Engineer: The target is Carrier domain-containing protein, from Gammaproteobacteria.

Target sequence: MSTVFTIIQQALREVMENDTLEIDENTDFDNDLDLDSVMFVQFLLTLEDKIDGLLFDPDQINMDAFTTVASLIGWLEANVLEVRHVS

Starting binder: SAEVMEAGAEGARVILEAVRAASEEGKRELLEAGAEVKREMRERGENEEEDEEIEGESEEERRERRRKRKWMRMMRELAEMGKLIARLLANQ

The two are predicted to dock like this:
């Protein structure tokens, strides 16, 4: 499992207050998890705390990135890596 | 709608910037204020879920519509949370 996957799992466990939460890359944020707006903001902030150099740009927050765990991993890797390598 | 998405993005900006700048205690207070906005919207029915079936809709189409509906709800709540937090910061 990727380091990003492990971070996402821990962030979700903390936000949802469920230390036994089990996820995989196919876990659907909408259908499998019940994140509300407060939990979503907490999740973003938690990811920023766990991933050095991550700062979410609200203009980049989109539904497609937050469909499944896999889509979020791909979005984070593409946006974090591309921003650092391109700039 | 585009208006809701734009307002939600601006709300998220206000929230993230405020919480990033806050002390640990301040973060808790700001997030609690946001939770109150959510509760008030639910009490007024402004963010009520409508689970209407559409004839001929495939399972994939239903999932996508539900996902879009949930996302729009979240964006509306973020917009209102941002407005409250902006007012709180302006009063300091």
């Amino acid at each position: 499992m990727s380091t990003v996957f492990t971070i996402i799992q821990q962030a979700l466990r903390e936000v949802m207050e469920n230390d036994t939460l089990e996820i995989d890359e196919n876990t659907d944020f909408d259908n499998d998890l019940d994140l509300d707006s407060v939990m979503f903001v907490q999740f973003l902030l938690t990811l920023e705390d766990k991933i050095d150099g991550l700062l979410f740009d609200p203009d980049q927050i989109n539904m497609d990135a937050f469909t499944t765990v896999a889509s979020l991993i791909g979005w984070l890797e593409a946006n974090v890596l591309e921003v650092r390598h391109v700039s | 709608s585009a208006e809701v998405m734009e307002a939600g993005a601006e709300g998220a900006r206000v929230i993230l910037e405020a919480v990033r700048a806050a002390s640990e205690e301040g973060k808790r207070e700001l997030l609690e204020a946001g939770a109150e906005v959510k509760r008030e919207m639910r009490e007024r029915g402004e963010n009520e879920e409508e689970d209407e079936e559409i004839e001929g809709e495939s399972e994939e189409e239903r999932r996508e519509r539900r996902r879009k509906r949930k996302w729009m709800r979240m964006m509306r709540e973020l917009a209102e949370m941002g407005k409250l937090i902006a007012r709180l910061l302006a009063n300091q």

Analyst: Every structure and outcome here is a prediction, and none comes from a measurement.

Engineer: Does A12E with M74H strengthen the binder's hold on the target?

Analyst: No, predicted binding gets much weaker. On binder helix 1, E12 still meets target P58. On helix 3, H74 stays against target S37 and F40 and adds a hydrogen bond to S37. Polar groups may be costly beside these nonpolar surfaces, but neither replacement can be blamed alone. The start remains our reference, the best design so far.

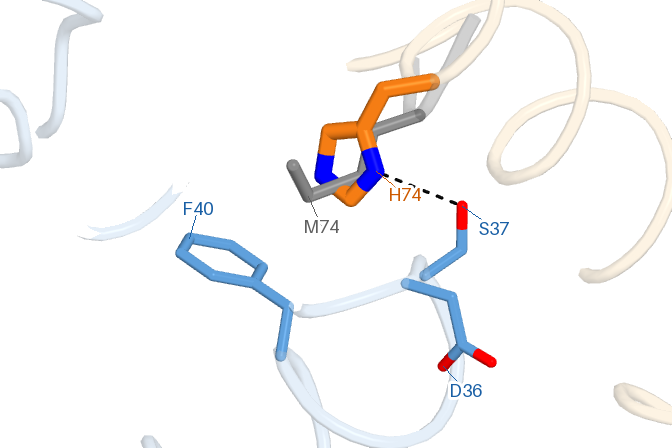
M74H with target D36, S37 and F40, showing the old side chain in gray, the new one in orange and target residues in blue. These views use one predicted model apiece and draw its polar contacts as dashes; the text counts only contacts that most of the models share.

Engineer: Evaluate E6R with D51E: better binder, worse binder, or equivalent?

Analyst: Equivalent, as modelled. Binder position 6 is on helix 1 and position 51 is in a loop, and neither makes lasting contact with the target before or after. The reference stays.

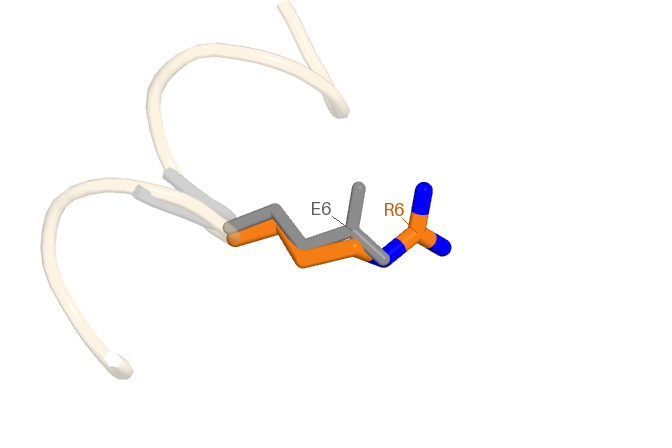
E6R, with no target residue near enough to draw.

Engineer: Is the mutant with R20I and K68A going to bind worse?

Analyst: Yes, it is predicted to be worse. On binder helix 1, R20 forms a salt bridge with target E48, rests against L55 and hydrogen-bonds to the F56 backbone. Isoleucine, short and nonpolar, only grazes target L45 and E48. Binder A12 also loses target P58, and binder R67 its bridge to target D64. Position 68 on helix 3 brushes target M63 either way, so losing arginine is the likelier cause.

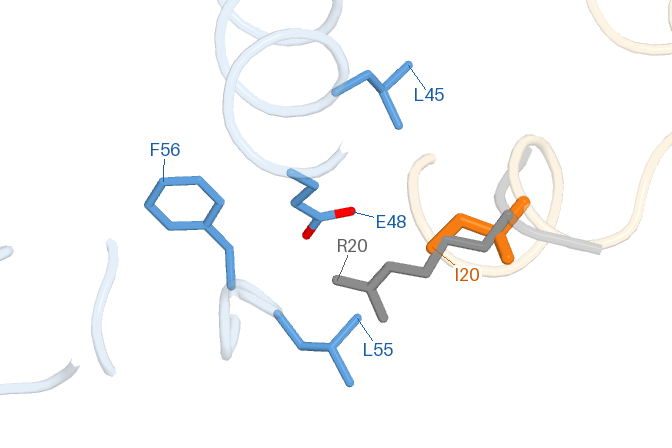
R20I with target L45, E48, L55 and F56.

Engineer: Does E77R tighten the binder's grip?

Analyst: No, binding is expected to be far weaker. On binder helix 3, E77 lies against target S37 and hydrogen-bonds to it. The mutant cannot be placed reliably on the target, so its contacts are unknown. Arginine may fail because its side chain cannot accept a hydrogen bond as glutamate does.

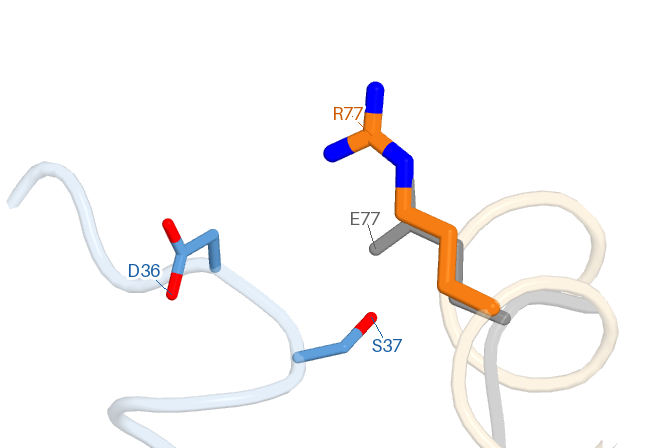
E77R with target D36 and S37.

Engineer: How does K38R with E77A rate: better, worse or equivalent?

Analyst: Much worse, by prediction. In the reference, K38 on binder helix 2 forms a salt bridge with target D36, while binder E77 bonds to target S37. Again no dependable bound arrangement emerges. Arginine preserves the charge at 38, so suspicion falls on losing E77, though this pair does not isolate it.

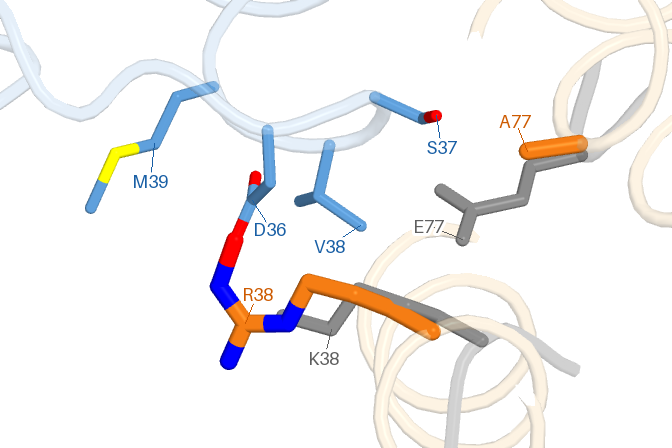
K38R and E77A with target D36, S37, V38 and M39.

Engineer: Will K68E bind worse?

Analyst: No, about equally in the prediction. Binder K68 only skims target M63, and glutamate settles more fully against it. Reversing the charge here seems to matter little, and the reference is unchanged.

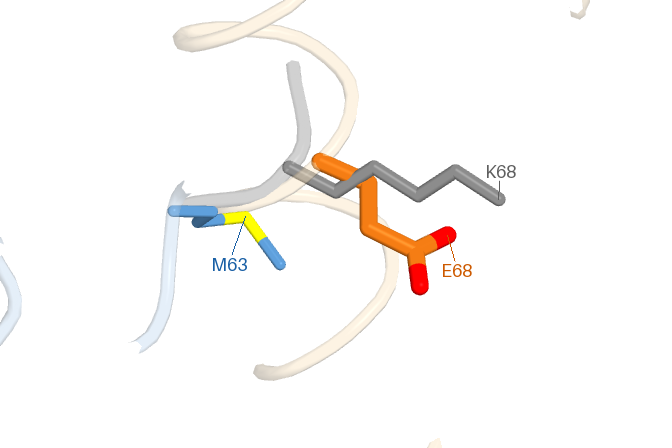
K68E with target M63.

Engineer: Does A12L strengthen binding?

Analyst: Yes, predicted binding improves. On binder helix 1, alanine reaches only target P58, whereas leucine also reaches L44. The longer nonpolar side chain probably fills space against this hydrophobic surface, which the earlier glutamate would suit poorly. This mutant becomes the reference.

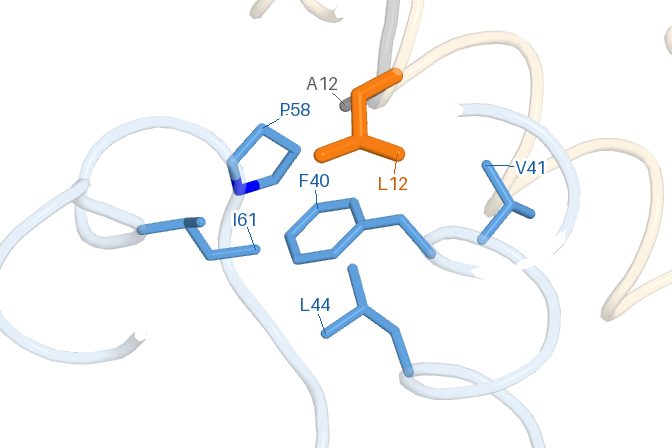
A12L with target F40, V41, L44, P58 and I61.

Engineer: Evaluate G34A: better, worse or equivalent?

Analyst: A better binder, as computed. Position 34 on binder helix 2 makes only glancing contact with target V38 before and after, so contacts do not explain it. Alanine favors a helix more than glycine does and may steady this one. G34A joins A12L in the reference.

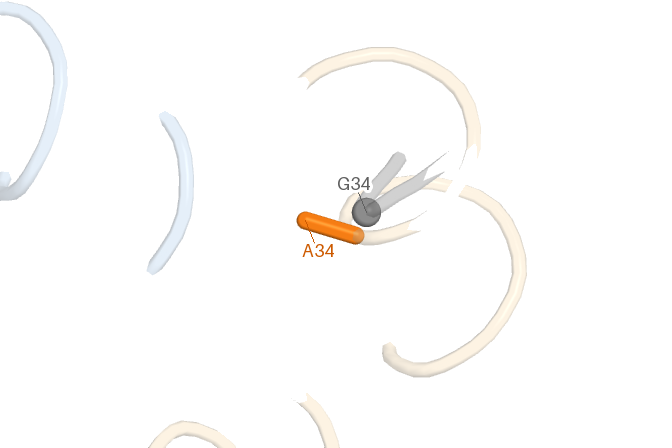
G34A, with no target residue close enough to show.

Engineer: Is M81R going to bind worse?

Analyst: Yes, far worse in the prediction. M81 on binder helix 3 lightly touches target S37 and V38. Arginine hydrogen-bonds to S37 and presses against V38, while binder K38 loses its contact with V38. A charge beside that nonpolar side chain may cost more than the hydrogen bond returns.

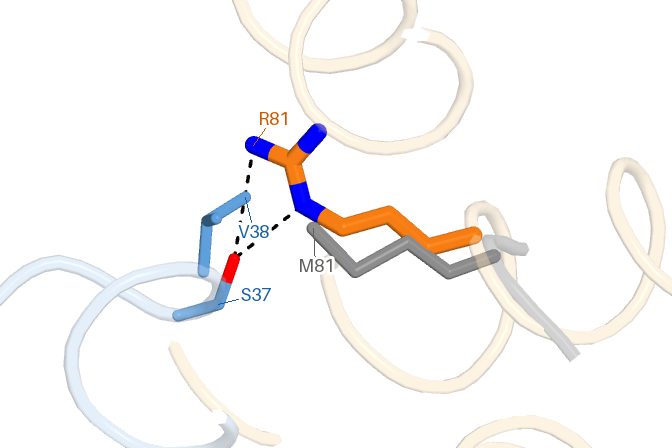
M81R with target S37 and V38.

Engineer: Do A9E and K68F together strengthen the hold?

Analyst: No, modelled binding stays roughly where it was. On binder helix 1, E9 keeps alanine's contact with target P58 but sits near the like charge of D59. Binder F68 lies more fully against target M63 than lysine does. The effects may cancel or both be small, and neither replacement is kept.

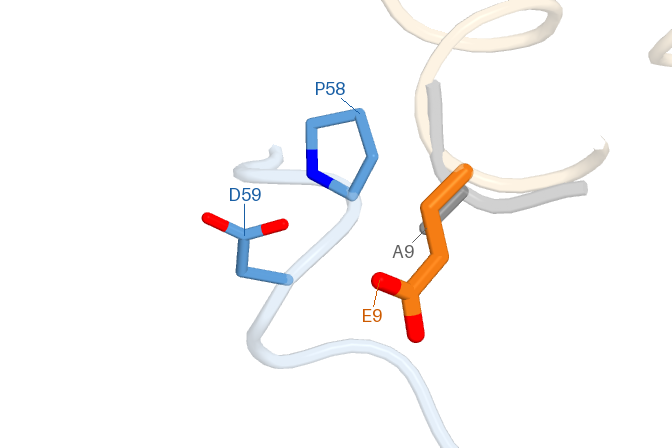
A9E with target P58 and D59.

Engineer: Is L16W with K38F better, worse or equivalent?

Analyst: Much worse, according to the prediction. L16 on binder helix 1 rests on target L45. Tryptophan spreads across L44, L45, E48 and F56 and hydrogen-bonds to E48, but binder L12 loses target L44 and binder R20 loses target L55. Binder F38 gives up the bridge to target D36 and only brushes S37 and V38, which gain contacts from binder M81 and A35, respectively. Tryptophan may crowd its neighbors, though the two replacements cannot be separated.

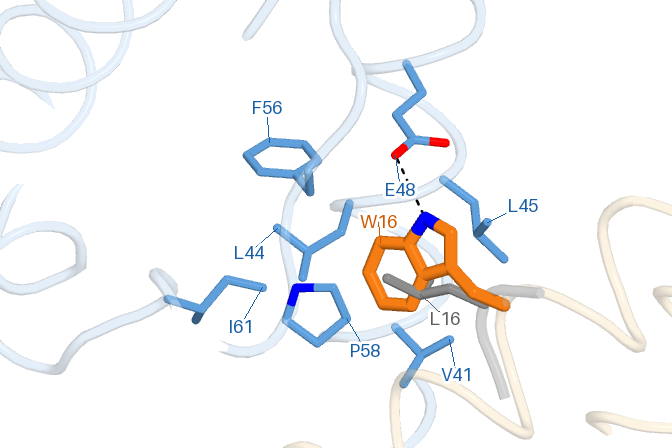
L16W with target V41, L44, L45, E48, F56, P58 and I61.

Engineer: Will the mutant with K70A and W71Y bind worse?

Analyst: No, it is expected to bind about equally. On binder helix 3, position 70 meets target D30 with either side chain. Binder W71 covers target F40, I61, N62, M63 and F66, while tyrosine retains only M63. A new salt bridge from binder R63 to target D28 might compensate, but the contacts do not clearly explain the tolerance. The reference stands.

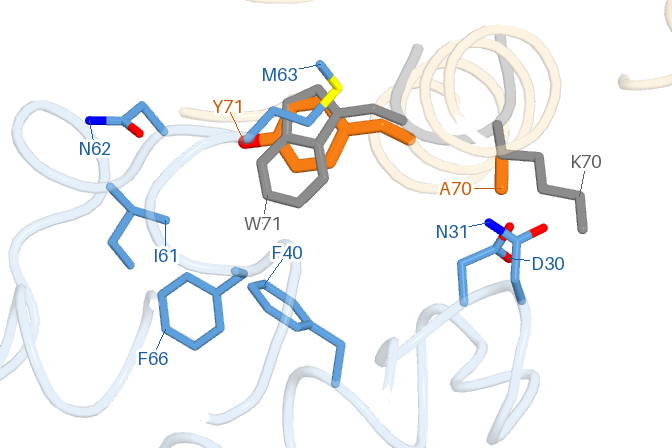
W71Y and K70A with target D30, N31, F40, I61, N62, M63 and F66.

Engineer: Does K38L with L84H strengthen binding?

Analyst: Yes, computed binding is stronger. Binder L38 stays against target D36 but loses lysine's salt bridge and its contact with V38. Binder M81 now sits firmly on target S37 and V38, while binder W71 loses target F40. Position 84 on helix 3 has no persistent target contact either way. Better seating of M81 may help, but the credit belongs to the pair, and both enter the reference.

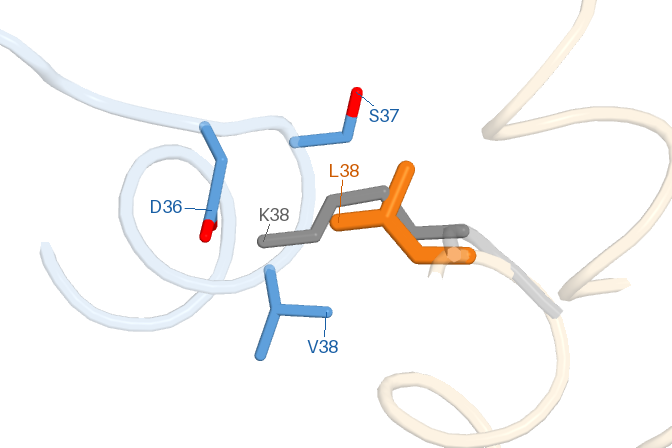
K38L with target D36, S37 and V38.

Engineer: Evaluate M74T: better, worse or equivalent?

Analyst: Equivalent, by prediction. Binder M74 lies on target S37 and F40, while the shorter threonine just grazes S37. Binder W71 regains target F40, perhaps making up the difference. The reference keeps methionine.

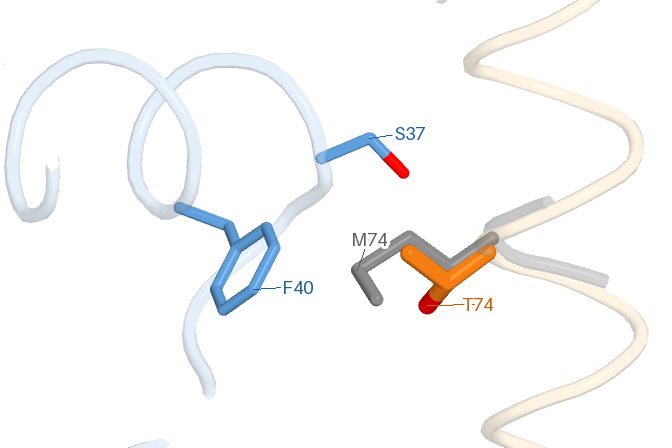
M74T with target S37 and F40.

Engineer: Is A9R with K68V going to bind worse?

Analyst: No, about equally, as modelled. Binder A9 touches only target P58, while arginine adds D59 and hydrogen-bonds to the backbones of P58 and I61. Binder position 68 keeps target M63. The new bonds may only repay the cost of immobilizing a flexible side chain, and neither replacement is carried forward.

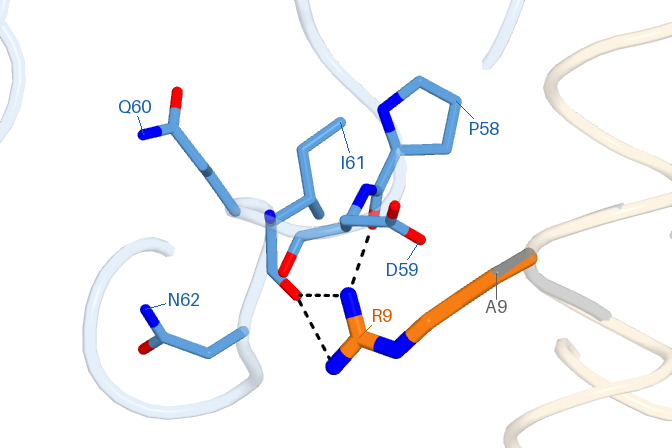
A9R with target P58, D59, Q60, I61 and N62.

Engineer: Does L16P strengthen the hold?

Analyst: No, predicted binding gets weaker. Binder L16 rests on target L45, whereas proline only skims V41 and L45. Binder L12 shifts from target L44 to F40 and I61, binder A9 loses target P58, and binder R13 loses its bridge to target D57, although binder R67 gains one to target D64. Proline lacks the backbone hydrogen a helix uses for bonding, so it probably distorts helix 1.

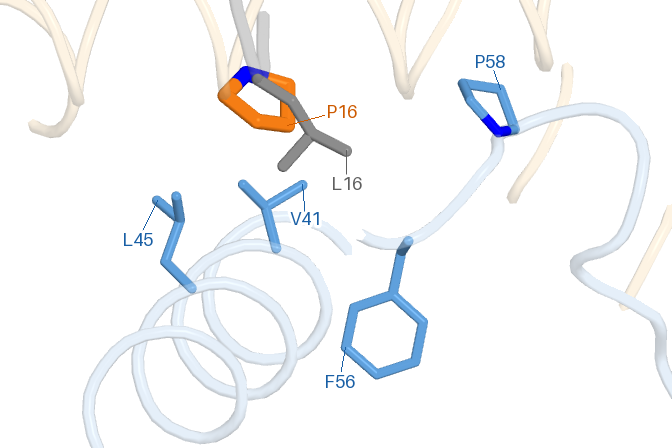
L16P with target V41, L45, F56 and P58.

Engineer: Which design comes out best overall?

Analyst: The one carrying A12L, G34A, K38L and L84H. It is predicted to bind far better than the start, with a confidently modelled interface.

Its sequence: SAEVMEAGAEGLRVILEAVRAASEEGKRELLEAAAEVLREMRERGENEEEDEEIEGESEEERRERRRKRKWMRMMRELAEMGKHIARLLANQ

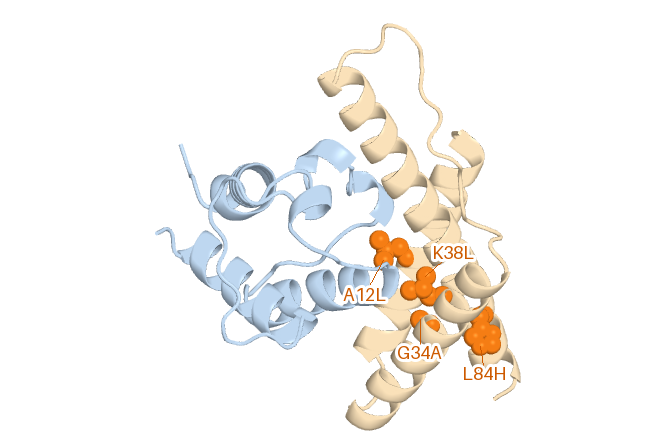
The final complex, with the target pale blue, the binder pale orange and side chains that differ from the start as orange spheres.

Engineer: What does this target want from a binder?

Analyst: The predictions favor a nonpolar face on binder helix 1, with L12, I15, L16 and V19 covering target V41, L44, L45 and P58. Arginines flank it: binder R13 pairs with target D57 and D59, and binder R20 with target E48 and the F56 backbone. On helix 2, they favor alanine over glycine at 34, and leucine at 38 when paired with H84 on helix 3.

Helix 3 appears to need a hydrogen-bond acceptor, E77, for target S37, and does better with nonpolar M81 beside target V38. Binder W71 and M74 cover more surface, but smaller residues are tolerated in the mutants seen, and positions 9 and 68 accept varied side chains.

The predictions argue against arginine at binder 77 or 81 and proline at 16. Less certainly, since these come in pairs, they disfavor glutamate at 12, histidine at 74, tryptophan at 16 and removing R20. Extra contacts alone do not ensure better predicted binding.